Side-chain substitutions in a nanobody against a [Eubacterium] brachy hydrolase

The starting design is a 122-residue nanobody set against a helix, a strand and nearby loops of a hydrolase from [Eubacterium] brachy. All structures here are computed, so every effect on binding is a prediction rather than a measurement.

Target sequence: MNEMKKLFNKKEIVAVSLDMQGSLMSAVHNGEFMKQRAIKFFKSLGVLDVPILVTQQYTKGLGMTDEDVKAAIKDFSYIDKTSFSCVKNSEFMQALKSTGRKRVVLTGMETHICVLQTAMDLLDEGYEVYIVEDCTSSRAKIDKKVAIERMFSEGVKVATYESILFECLGCAGSDEFKQISKIIK

Starting nanobody: QVQLQESGGGLVQPGGSLTLSCAASGYNFKILHTGWFRQAPGKENEGVAAISISDGSTTYADSVKGRFTISRDNAKDTVYLRMNSLKPEDTAIYYCASYIKSRSSERALVYWGQGTQVTVSS

The two are predicted to dock like this:
């Protein structure tokens, strides 16, 4: 894409559910808050037909994506990885490239490990990268705070889930707006 | 277990047209999205067009906008790339790649075709 508008267009973005496995979610700071925001986000992205790529860290040992998060993702599918950065996994990069989309919206865990490293590597690959602050977390609050500050300083953009959805909607009154309004409430 | 087969490549004069096909075959799968890629001699692989299978939304590289059209036939598990107004710089091996999930395990992978040659010569 040679020139992109400042506001989100649903056809330009791809979202990532990064390692949102139940065993990890029980350990992160504010995990239930993050989980509920992620569920609303993913359901709403389904209404907008925004593709969601799902990664799971070492699925054999750590298990599947949290059941409620999984249920919120239309046509749920996952990519298994052992690297911290999703970019180091060739299956993930091939899936990302096959979407043709250049705006990557990151959610998941842990903010300072897999999310941070994925964000940095995606910037190096020429992607526009956004962190959905209210849909990511770490075991310690300080690790998330510092990771967000570092990512922002390197050119990663920060958003919240609702802001992204309303940019994609653009106006009230559509069927998509009505569906998403019900999900958010 | 899943195979992609490209077809429709060949030799064409500048200004001509070709339609490439990418047909998926196999058992117990669901295609999520498909992209077309090309590699010219001495150049890196570049994305050309992509389509989301669920809603048919498309993206195009700037170099092909207005000339190429990606479309789908979900009943045949086939994606098409209609290429009009072909130029010598469109000469490349064209590959399709589909992001496909297993219906049983929910694990997803990208599958690649073998490639089909498109040659545009004056």
């Amino acid at each position: 894409m040679n020139e992109m508008k400042k506001l989100f267009n649903k056809k330009e973005i791809v979202a990532v559910s990064l390692d949102m496995q139940g065993s990890l979610m029980s350990a992160v700071h504010n995990g239930e808050f993050m989980k509920q925001r992620a569920i609303k986000f993913f359901k709403s992205l389904g209404v907008l037909d925004v593709p969601i790529l799902v990664t799971q860290q070492y699925t054999k040992g750590l298990g599947m994506t949290d059941e409620d998060v999984k249920a919120a993702i239309k046509d749920f599918s996952y990519i298994d990885k052992t690297s911290f950065s999703c970019v180091k996994n060739s299956e993930f990069m091939q899936a990302l490239k096959s979407t043709g989309r250049k705006r990557v919206v990151l959610t998941g865990m842990e903010t300072h490990i897999c999310v941070l490293q994925t964000a940095m590597d995606l910037l190096d690959e020429g992607y526009e990268v956004y962190i959905v602050e209210d849909c990511t977390s770490s075991r310690a609050k300080i690790d998330k705070k510092v990771a967000i500050e570092r990512m922002f300083s390197e050119g990663v953009k920060v958003a919240t889930y609702e802001s992204i959805l309303f940019e994609c909607l653009g106006c009230a009154g559509s069927d998509e707006f009505k569906q998403i309004s019900k999900i958010i409430k | 277990q899943v195979q992609l087969q490209e077809s429709g490549g060949g030799l064409v004069q500048p200004g001509g047209s070709l339609t490439l096909s990418c047909a998926a075959s196999g058992y117990n799968f669901k295609i999520l999205h498909t992209g077309w890629f090309r590699q010219a001699p001495g150049k890196e692989n570049e994305g050309v067009a992509a389509i989301s299978i669920s809603d048919g939304s498309t993206t195009y590289a700037d170099s092909v906008k207005g000339r190429f059209t990606i479309s789908r036939d979900n009943a045949k598990d086939t994606v098409y790339l209609r290429m009009n107004s072909l130029k010598p710089e469109d000469t490349a091996i064209y590959y399709c790649a589909s992001y496909i999930k297993s219906r049983s395990s929910e694990r997803a992978l990208v599958y690649w075709g073998q490639g089909t040659q498109v040659t545009v010569s004056s």

Numbering is sequential along each chain and follows no antibody scheme. In CDR3, E106 and A108 form backbone hydrogen bonds with target strand residue Y78, while Y99 rests on target L53, I79 and A95. Binder H33, F37, V110 and W112 line the target helix from Q94 to T99. Binder K30 forms a salt bridge with target D75, and binder S57 hydrogen-bonds to target R101. Each step modifies the parent, meaning the best design so far.

1. L109S shortens a CDR3 leucine that lies against target E91. Carrying L109S, the modelled complex appears far more stable than the parent, and the substitution is kept. Serine only grazes E91, and binder A50 now meets target T99. Removing a greasy group from beside a carboxylate may let the binder settle better along the helix.

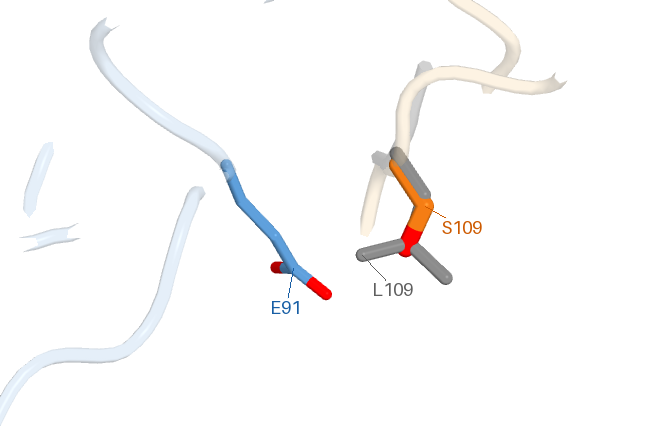
L109S beside target E91, with the old side chain in gray, the new one in orange and target residues in blue. Dashes in these pictures mark polar contacts in a single prediction; the text counts only contacts that most of the models share.

2. E106Q neutralizes a CDR3 glutamate that forms a salt bridge with target K70 and touches target F76 and Y78. The substitution is predicted to leave binding essentially unchanged, and the parent stays. Glutamine hydrogen-bonds to K70 and keeps the other contacts, so the charge seems dispensable.

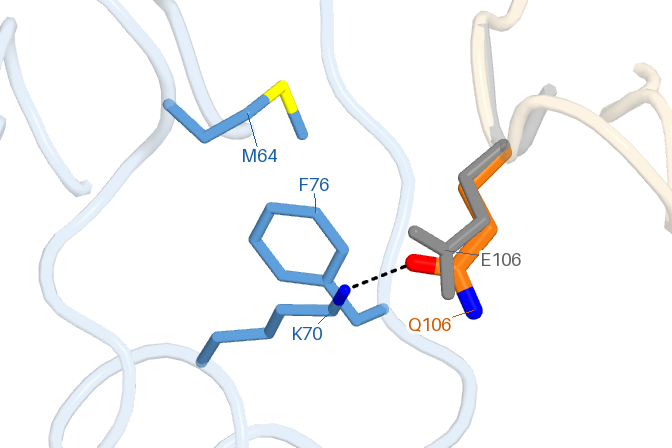
E106Q with target M64, K70 and F76.

3. S54R/E106Q repeats that change and also replaces a CDR2 serine that just brushes target D49. With both engineered in, the target is expected to find the binder a tighter partner, and the pair is carried forward. R54 forms salt bridges with target D49 and D75 and lies against target K74 despite their like charges. Q106 rests on target F76 and Y78. Since E106Q alone made little difference, the gain probably comes from arginine reaching the acidic loop residues.

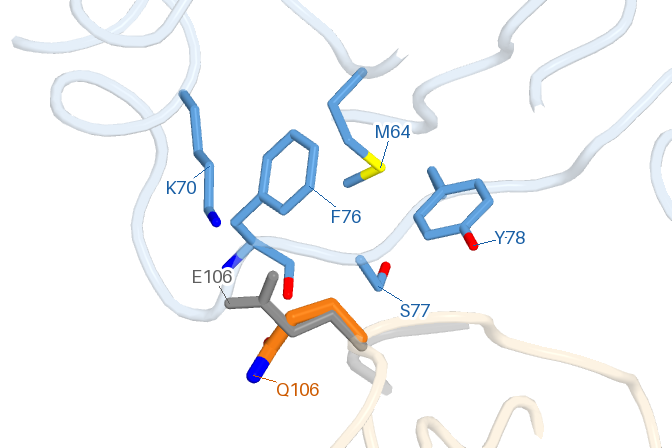
E106Q with target K70, F76, S77 and Y78.

4. H33D replaces a CDR1 histidine that sits against target S98 and T99 and hydrogen-bonds to S98 and the backbone of target A95. The computed complex appears far less stable, so the parent stands. The model cannot place this variant reliably. Aspartate is shorter and normally cannot donate a side-chain hydrogen bond, which plausibly costs the hold on the helix.

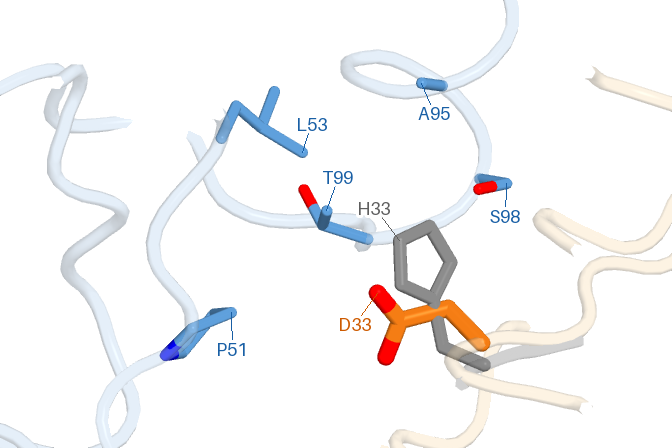
H33D with target A95, S98 and T99.

5. V110Y enlarges a CDR3 valine that touches target Q94 and A95 and has a backbone hydrogen bond to target E91. V110Y is predicted to weaken binding greatly and is dropped. No dependable binding geometry emerges, but a likely explanation is that an aromatic ring does not fit so close to the helix.

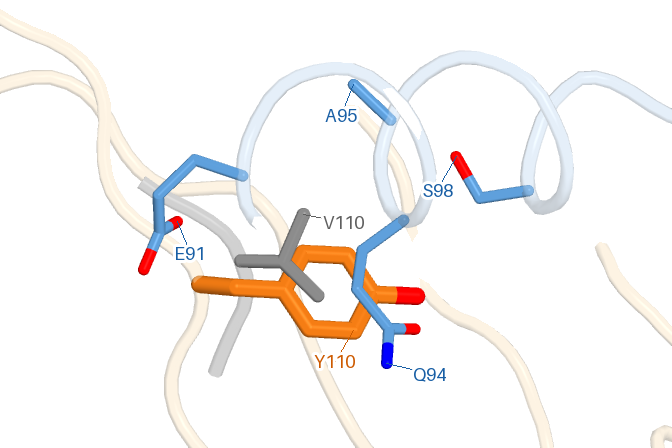
V110Y with target E91, Q94, A95 and S98.

6. A97D/Y99D puts acids into CDR3, where the alanine skims target S98 and the tyrosine covers target L53, I79 and A95. The target is expected to find this binder a much looser partner, and the parent is retained. The new contacts are uncertain. Burying a carboxylate against a nonpolar patch would be costly, although the effects of these substitutions cannot be separated.

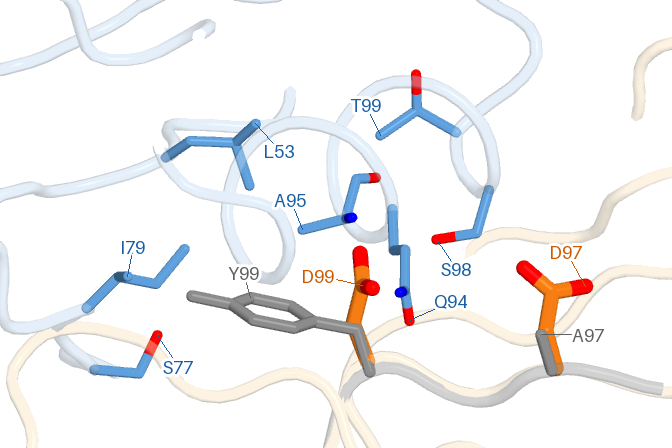
A97D/Y99D overlaid on the parent's pose, with target L53, I79, A95 and S98.

7. L32F/Q106G changes a CDR1 leucine touching target D75 and the glutamine lying on target F76 and Y78. Carrying both, the modelled complex appears far less stable than the parent, and neither is kept. The variant has no well-defined placement. Phenylalanine might crowd CDR1, or glycine might loosen CDR3, and this step alone cannot distinguish them.

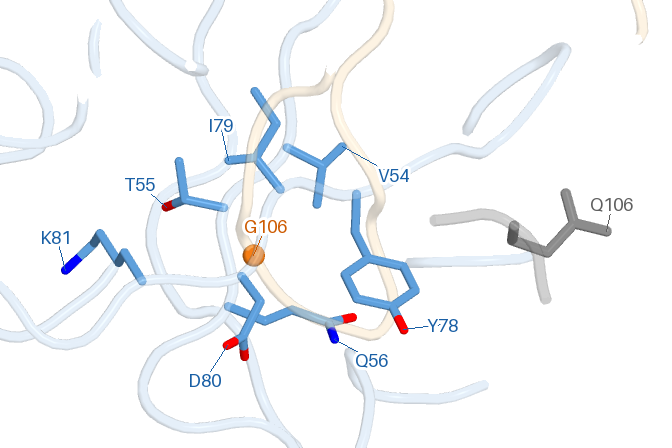
Q106G overlaid on the parent's pose, with target Y78, I79, D80 and K81.

8. K30R/R107K exchanges basic residues: the lysine pairs with target D75, and the arginine leans on target Y78. Predicted binding is about the same, so the parent stays. R30 keeps the salt bridge and lies against D75, while K107 still meets Y78. Either long, positive side chain apparently serves at these sites.

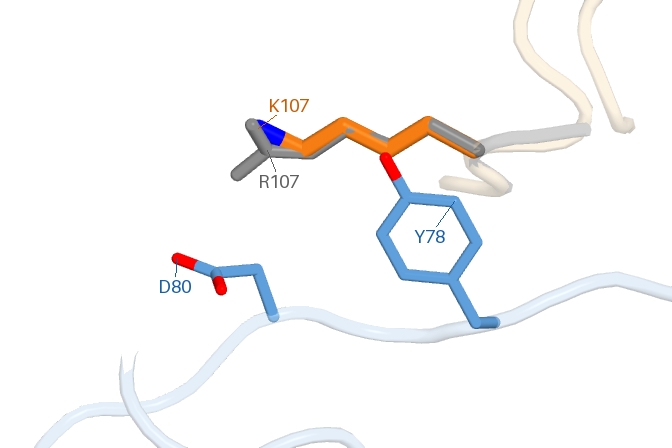
R107K with target Y78 and D80.

9. S52F/D55S alters CDR2, where the serine has no consistent target contact and the aspartate sits against the like charge of target D49. The target is predicted to find this binder a tighter partner, and it becomes the parent. F52 lies across target P51, T99 and R101, while S55 still touches D49. Binder T59 and D62 also reach target G100 and N2, respectively. Added nonpolar contact and relief of charge repulsion may both contribute.

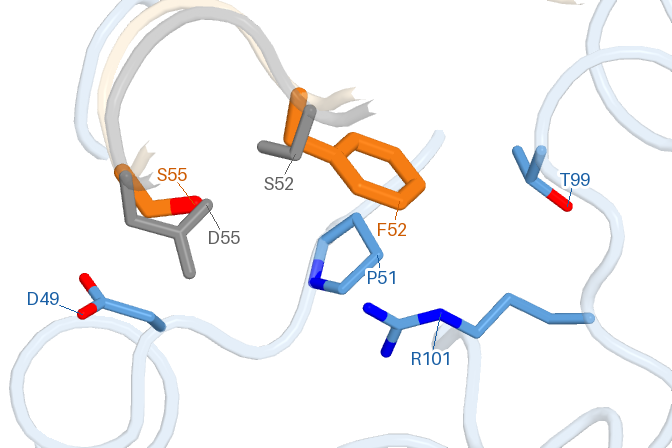
S52F/D55S with target D49, P51, T99 and R101.

10. A50E/Y99W enlarges the CDR2 alanine next to target T99 and the tyrosine on target L53, I79 and A95. With this pair, the computed complex appears much less stable than the parent, which stands. No trustworthy pose shows why. Glutamate may bury a charge in a tight space, tryptophan may be too broad for the patch, or both.

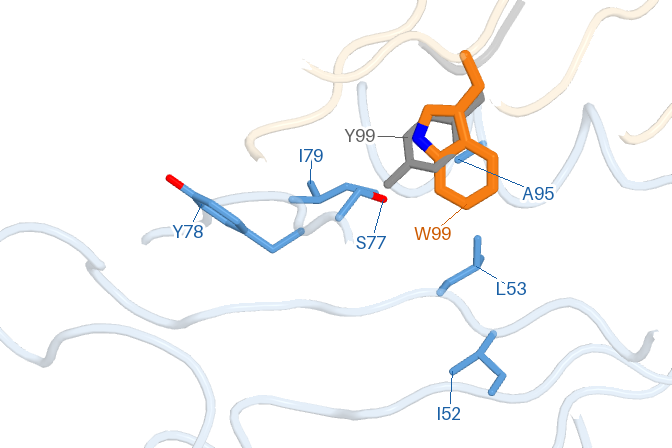
Y99W with target L53, Y78, I79 and A95.

11. T34I/G35F changes neighboring CDR1 residues that each lightly touch target S98. The pair is predicted to weaken binding sharply and is discarded. I34 makes no lasting target contact, while F35 presses on S98. Binder H33 and S57 lose their hydrogen bonds to target A95 and R101, and binder A50 leaves target T99. The ring may wedge the surfaces apart, though T34I could share the blame.

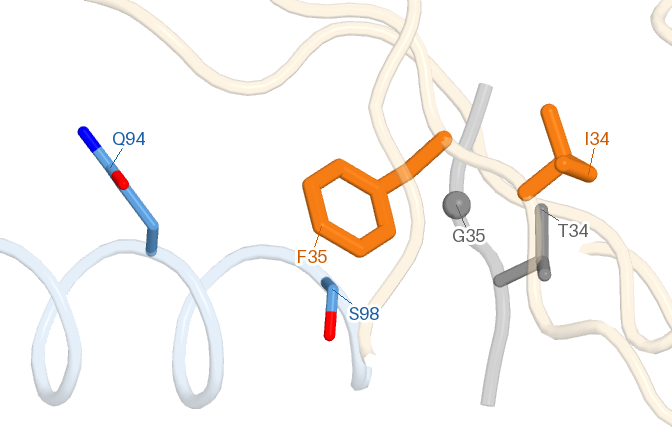
T34I/G35F with target Q94 and S98.

12. K101G removes a CDR3 side chain that touches target S77 and hydrogen-bonds to the backbone of target F76. The target is expected to find this an essentially unchanged partner, and the parent stays. Glycine hardly reaches S77, binder D62 leaves target N2, and binder Q106 gains a hydrogen bond to target K70. The lysine's contacts seem either minor or easily offset.

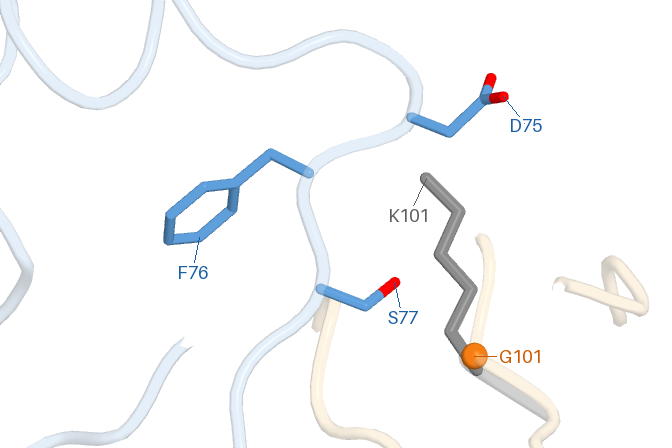
K101G with target D75, F76 and S77.

13. K30G/A108W removes the lysine paired with target D75 and enlarges the alanine whose backbone bonds to target Y78. Carrying both, the modelled complex appears far less stable than the parent, and the pair is dropped. Its binding geometry is unresolved. Glycine cannot form the salt bridge, and tryptophan could obstruct the backbone pairing, so either may be responsible.

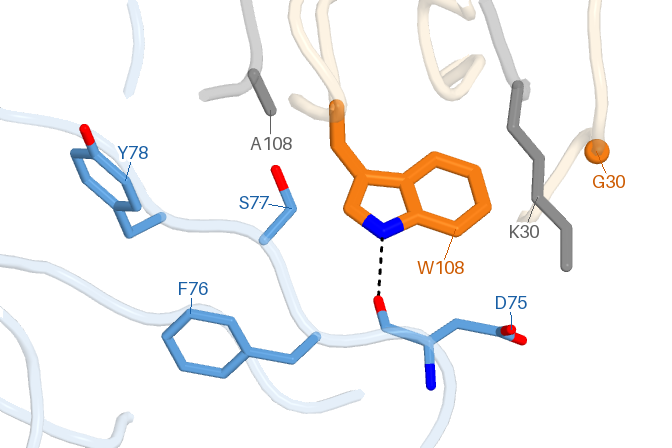
K30G/A108W with target D75, F76, S77 and Y78.

14. S55A/Y99F strips the hydroxyls from the serine beside target D49 and the tyrosine on target L53, I79 and A95. This leaves predicted binding about level, and the parent is retained. Both new residues keep those contacts, although binder S57 loses its bond to target R101 and binder D62 leaves target N2. At binder position 99, the ring seems to matter more than the hydroxyl.

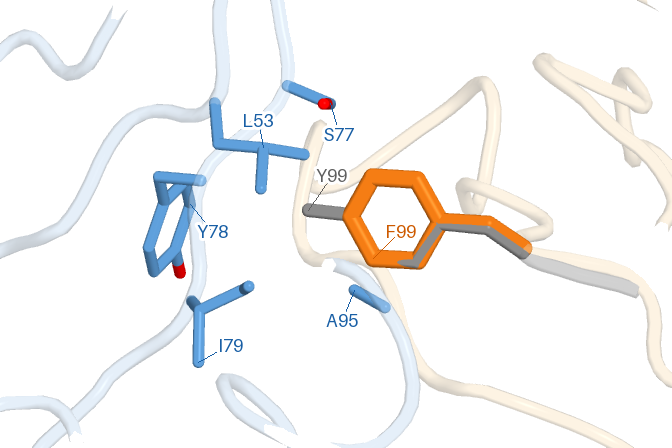
Y99F with target L53, I79 and A95.

15. S102N/Q106G changes a CDR3 serine with no regular target contact and the glutamine on target F76 and Y78. The target is expected to hold this variant about as tightly as the parent, which stays. N102 remains unengaged, and G106 keeps the backbone hydrogen bond to Y78. The side chain at 106 thus looks optional, pointing to L32F as the likelier cause in step 7, although the backgrounds differ.

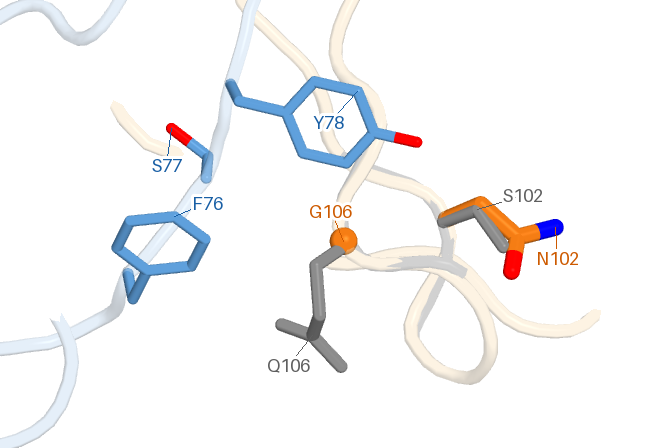
S102N/Q106G with target F76, S77 and Y78.

16. F52R/T59N replaces the CDR2 ring on target P51, T99 and R101 and the threonine against target G100. The computed complex appears about as stable as the parent, and the pair is not adopted. R52 touches P51 and gains a salt bridge and a backbone hydrogen bond at target D49, but sits near the positive R101. N59 hydrogen-bonds to R101 and the backbone of target K11. Binder S55 now hydrogen-bonds to D49, while binder S57 loses its bond to R101 and binder R54 leaves target K74. Gains and losses plausibly cancel.

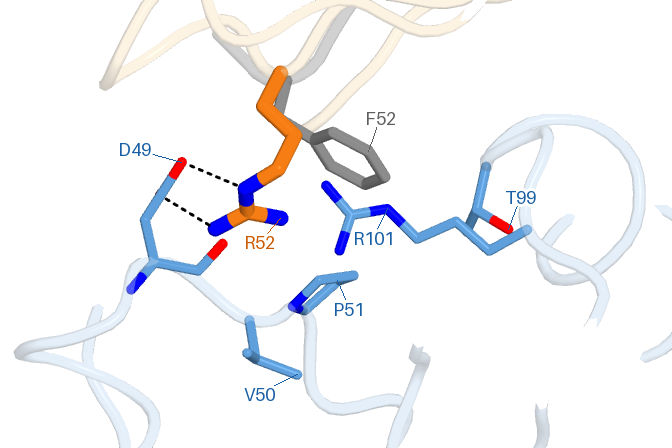
F52R with target D49, P51, T99 and R101.

17. T59N/A108V again replaces the threonine on target G100 and adds branching to the alanine paired with target Y78. The pair is predicted to weaken binding greatly and is discarded. N59 bonds as in step 16. V108 keeps the backbone bond and meets target S77 and I79, but binder Q106 no longer rests against Y78, and binder S57 again loses its bond to target R101. Because T59N was tolerated alongside F52R, valine crowding the strand is the likelier cause.

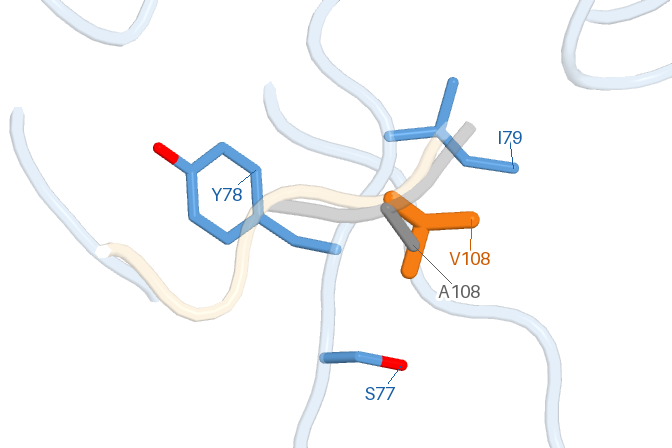
A108V with target S77, Y78 and I79.

18. G35L/S109N enlarges residues that only graze target S98 and E91, respectively. The target is expected to find this binder a looser partner, so the parent stands. Both new side chains make fuller contact, binder R107 forms a salt bridge with E91, and binder Q106 hydrogen-bonds to target K70. However, binder H33 loses its bond to target A95, and binder F37 lifts off target K97 and S98. The resemblance to step 11 suggests that bulk at 35 displaces its neighbors, though S109N may contribute.

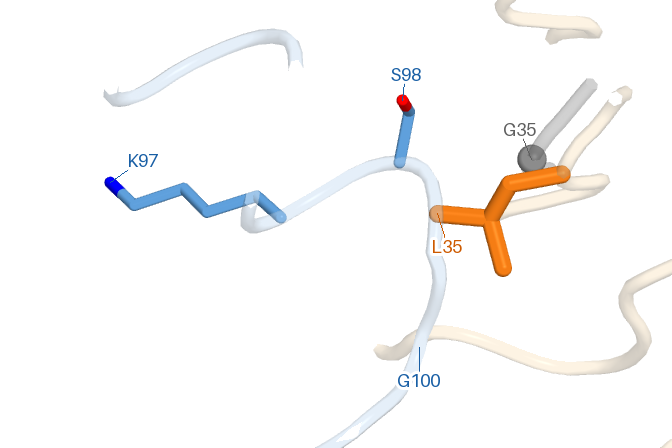
G35L with target K97, S98 and G100.

The best design is the one from step 9, carrying S52F/S54R/D55S/E106Q/L109S. It is predicted to bind far better than the starting nanobody, and its interface is modelled with confidence.

Final nanobody: QVQLQESGGGLVQPGGSLTLSCAASGYNFKILHTGWFRQAPGKENEGVAAIFIRSGSTTYADSVKGRFTISRDNAKDTVYLRMNSLKPEDTAIYYCASYIKSRSSQRASVYWGQGTQVTVSS

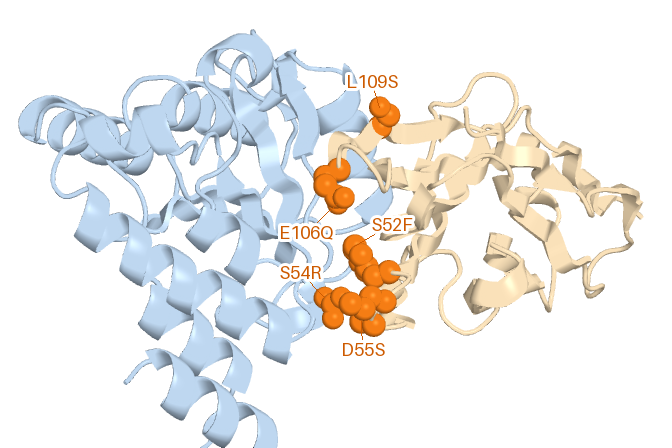
The whole final complex, with the target in pale blue, the binder in pale orange and side chains that differ from the start as orange spheres.

Along the target helix, the predictions favor a close fit from binder H33, F37, A50, V110 and W112, with glycine at 35 and serine rather than leucine at 109. On the nonpolar patch of target L53, I79 and A95, they favor tyrosine or phenylalanine at binder position 99. At target Y78 they favor backbone pairing, with a small alanine at binder position 108 and considerable freedom at 106.

Near the acidic target residues D49 and D75, the preferred binder has positive side chains at 30 and 54 and a small neutral one at 55. In the final model, both K30 and R54 pair with target D75. A large side chain at binder position 52, either phenylalanine or arginine accompanied by N59, reaches target P51.

The predictions argue directly against aspartate at binder position 33 and tyrosine at 110. On the less certain evidence of paired substitutions, they also disfavor acids at 50, 97 and 99 and extra bulk at 32, 35, 99 and 108. Even side chains that add contacts can accompany weaker predicted binding when the existing fit along the helix or strand is disturbed.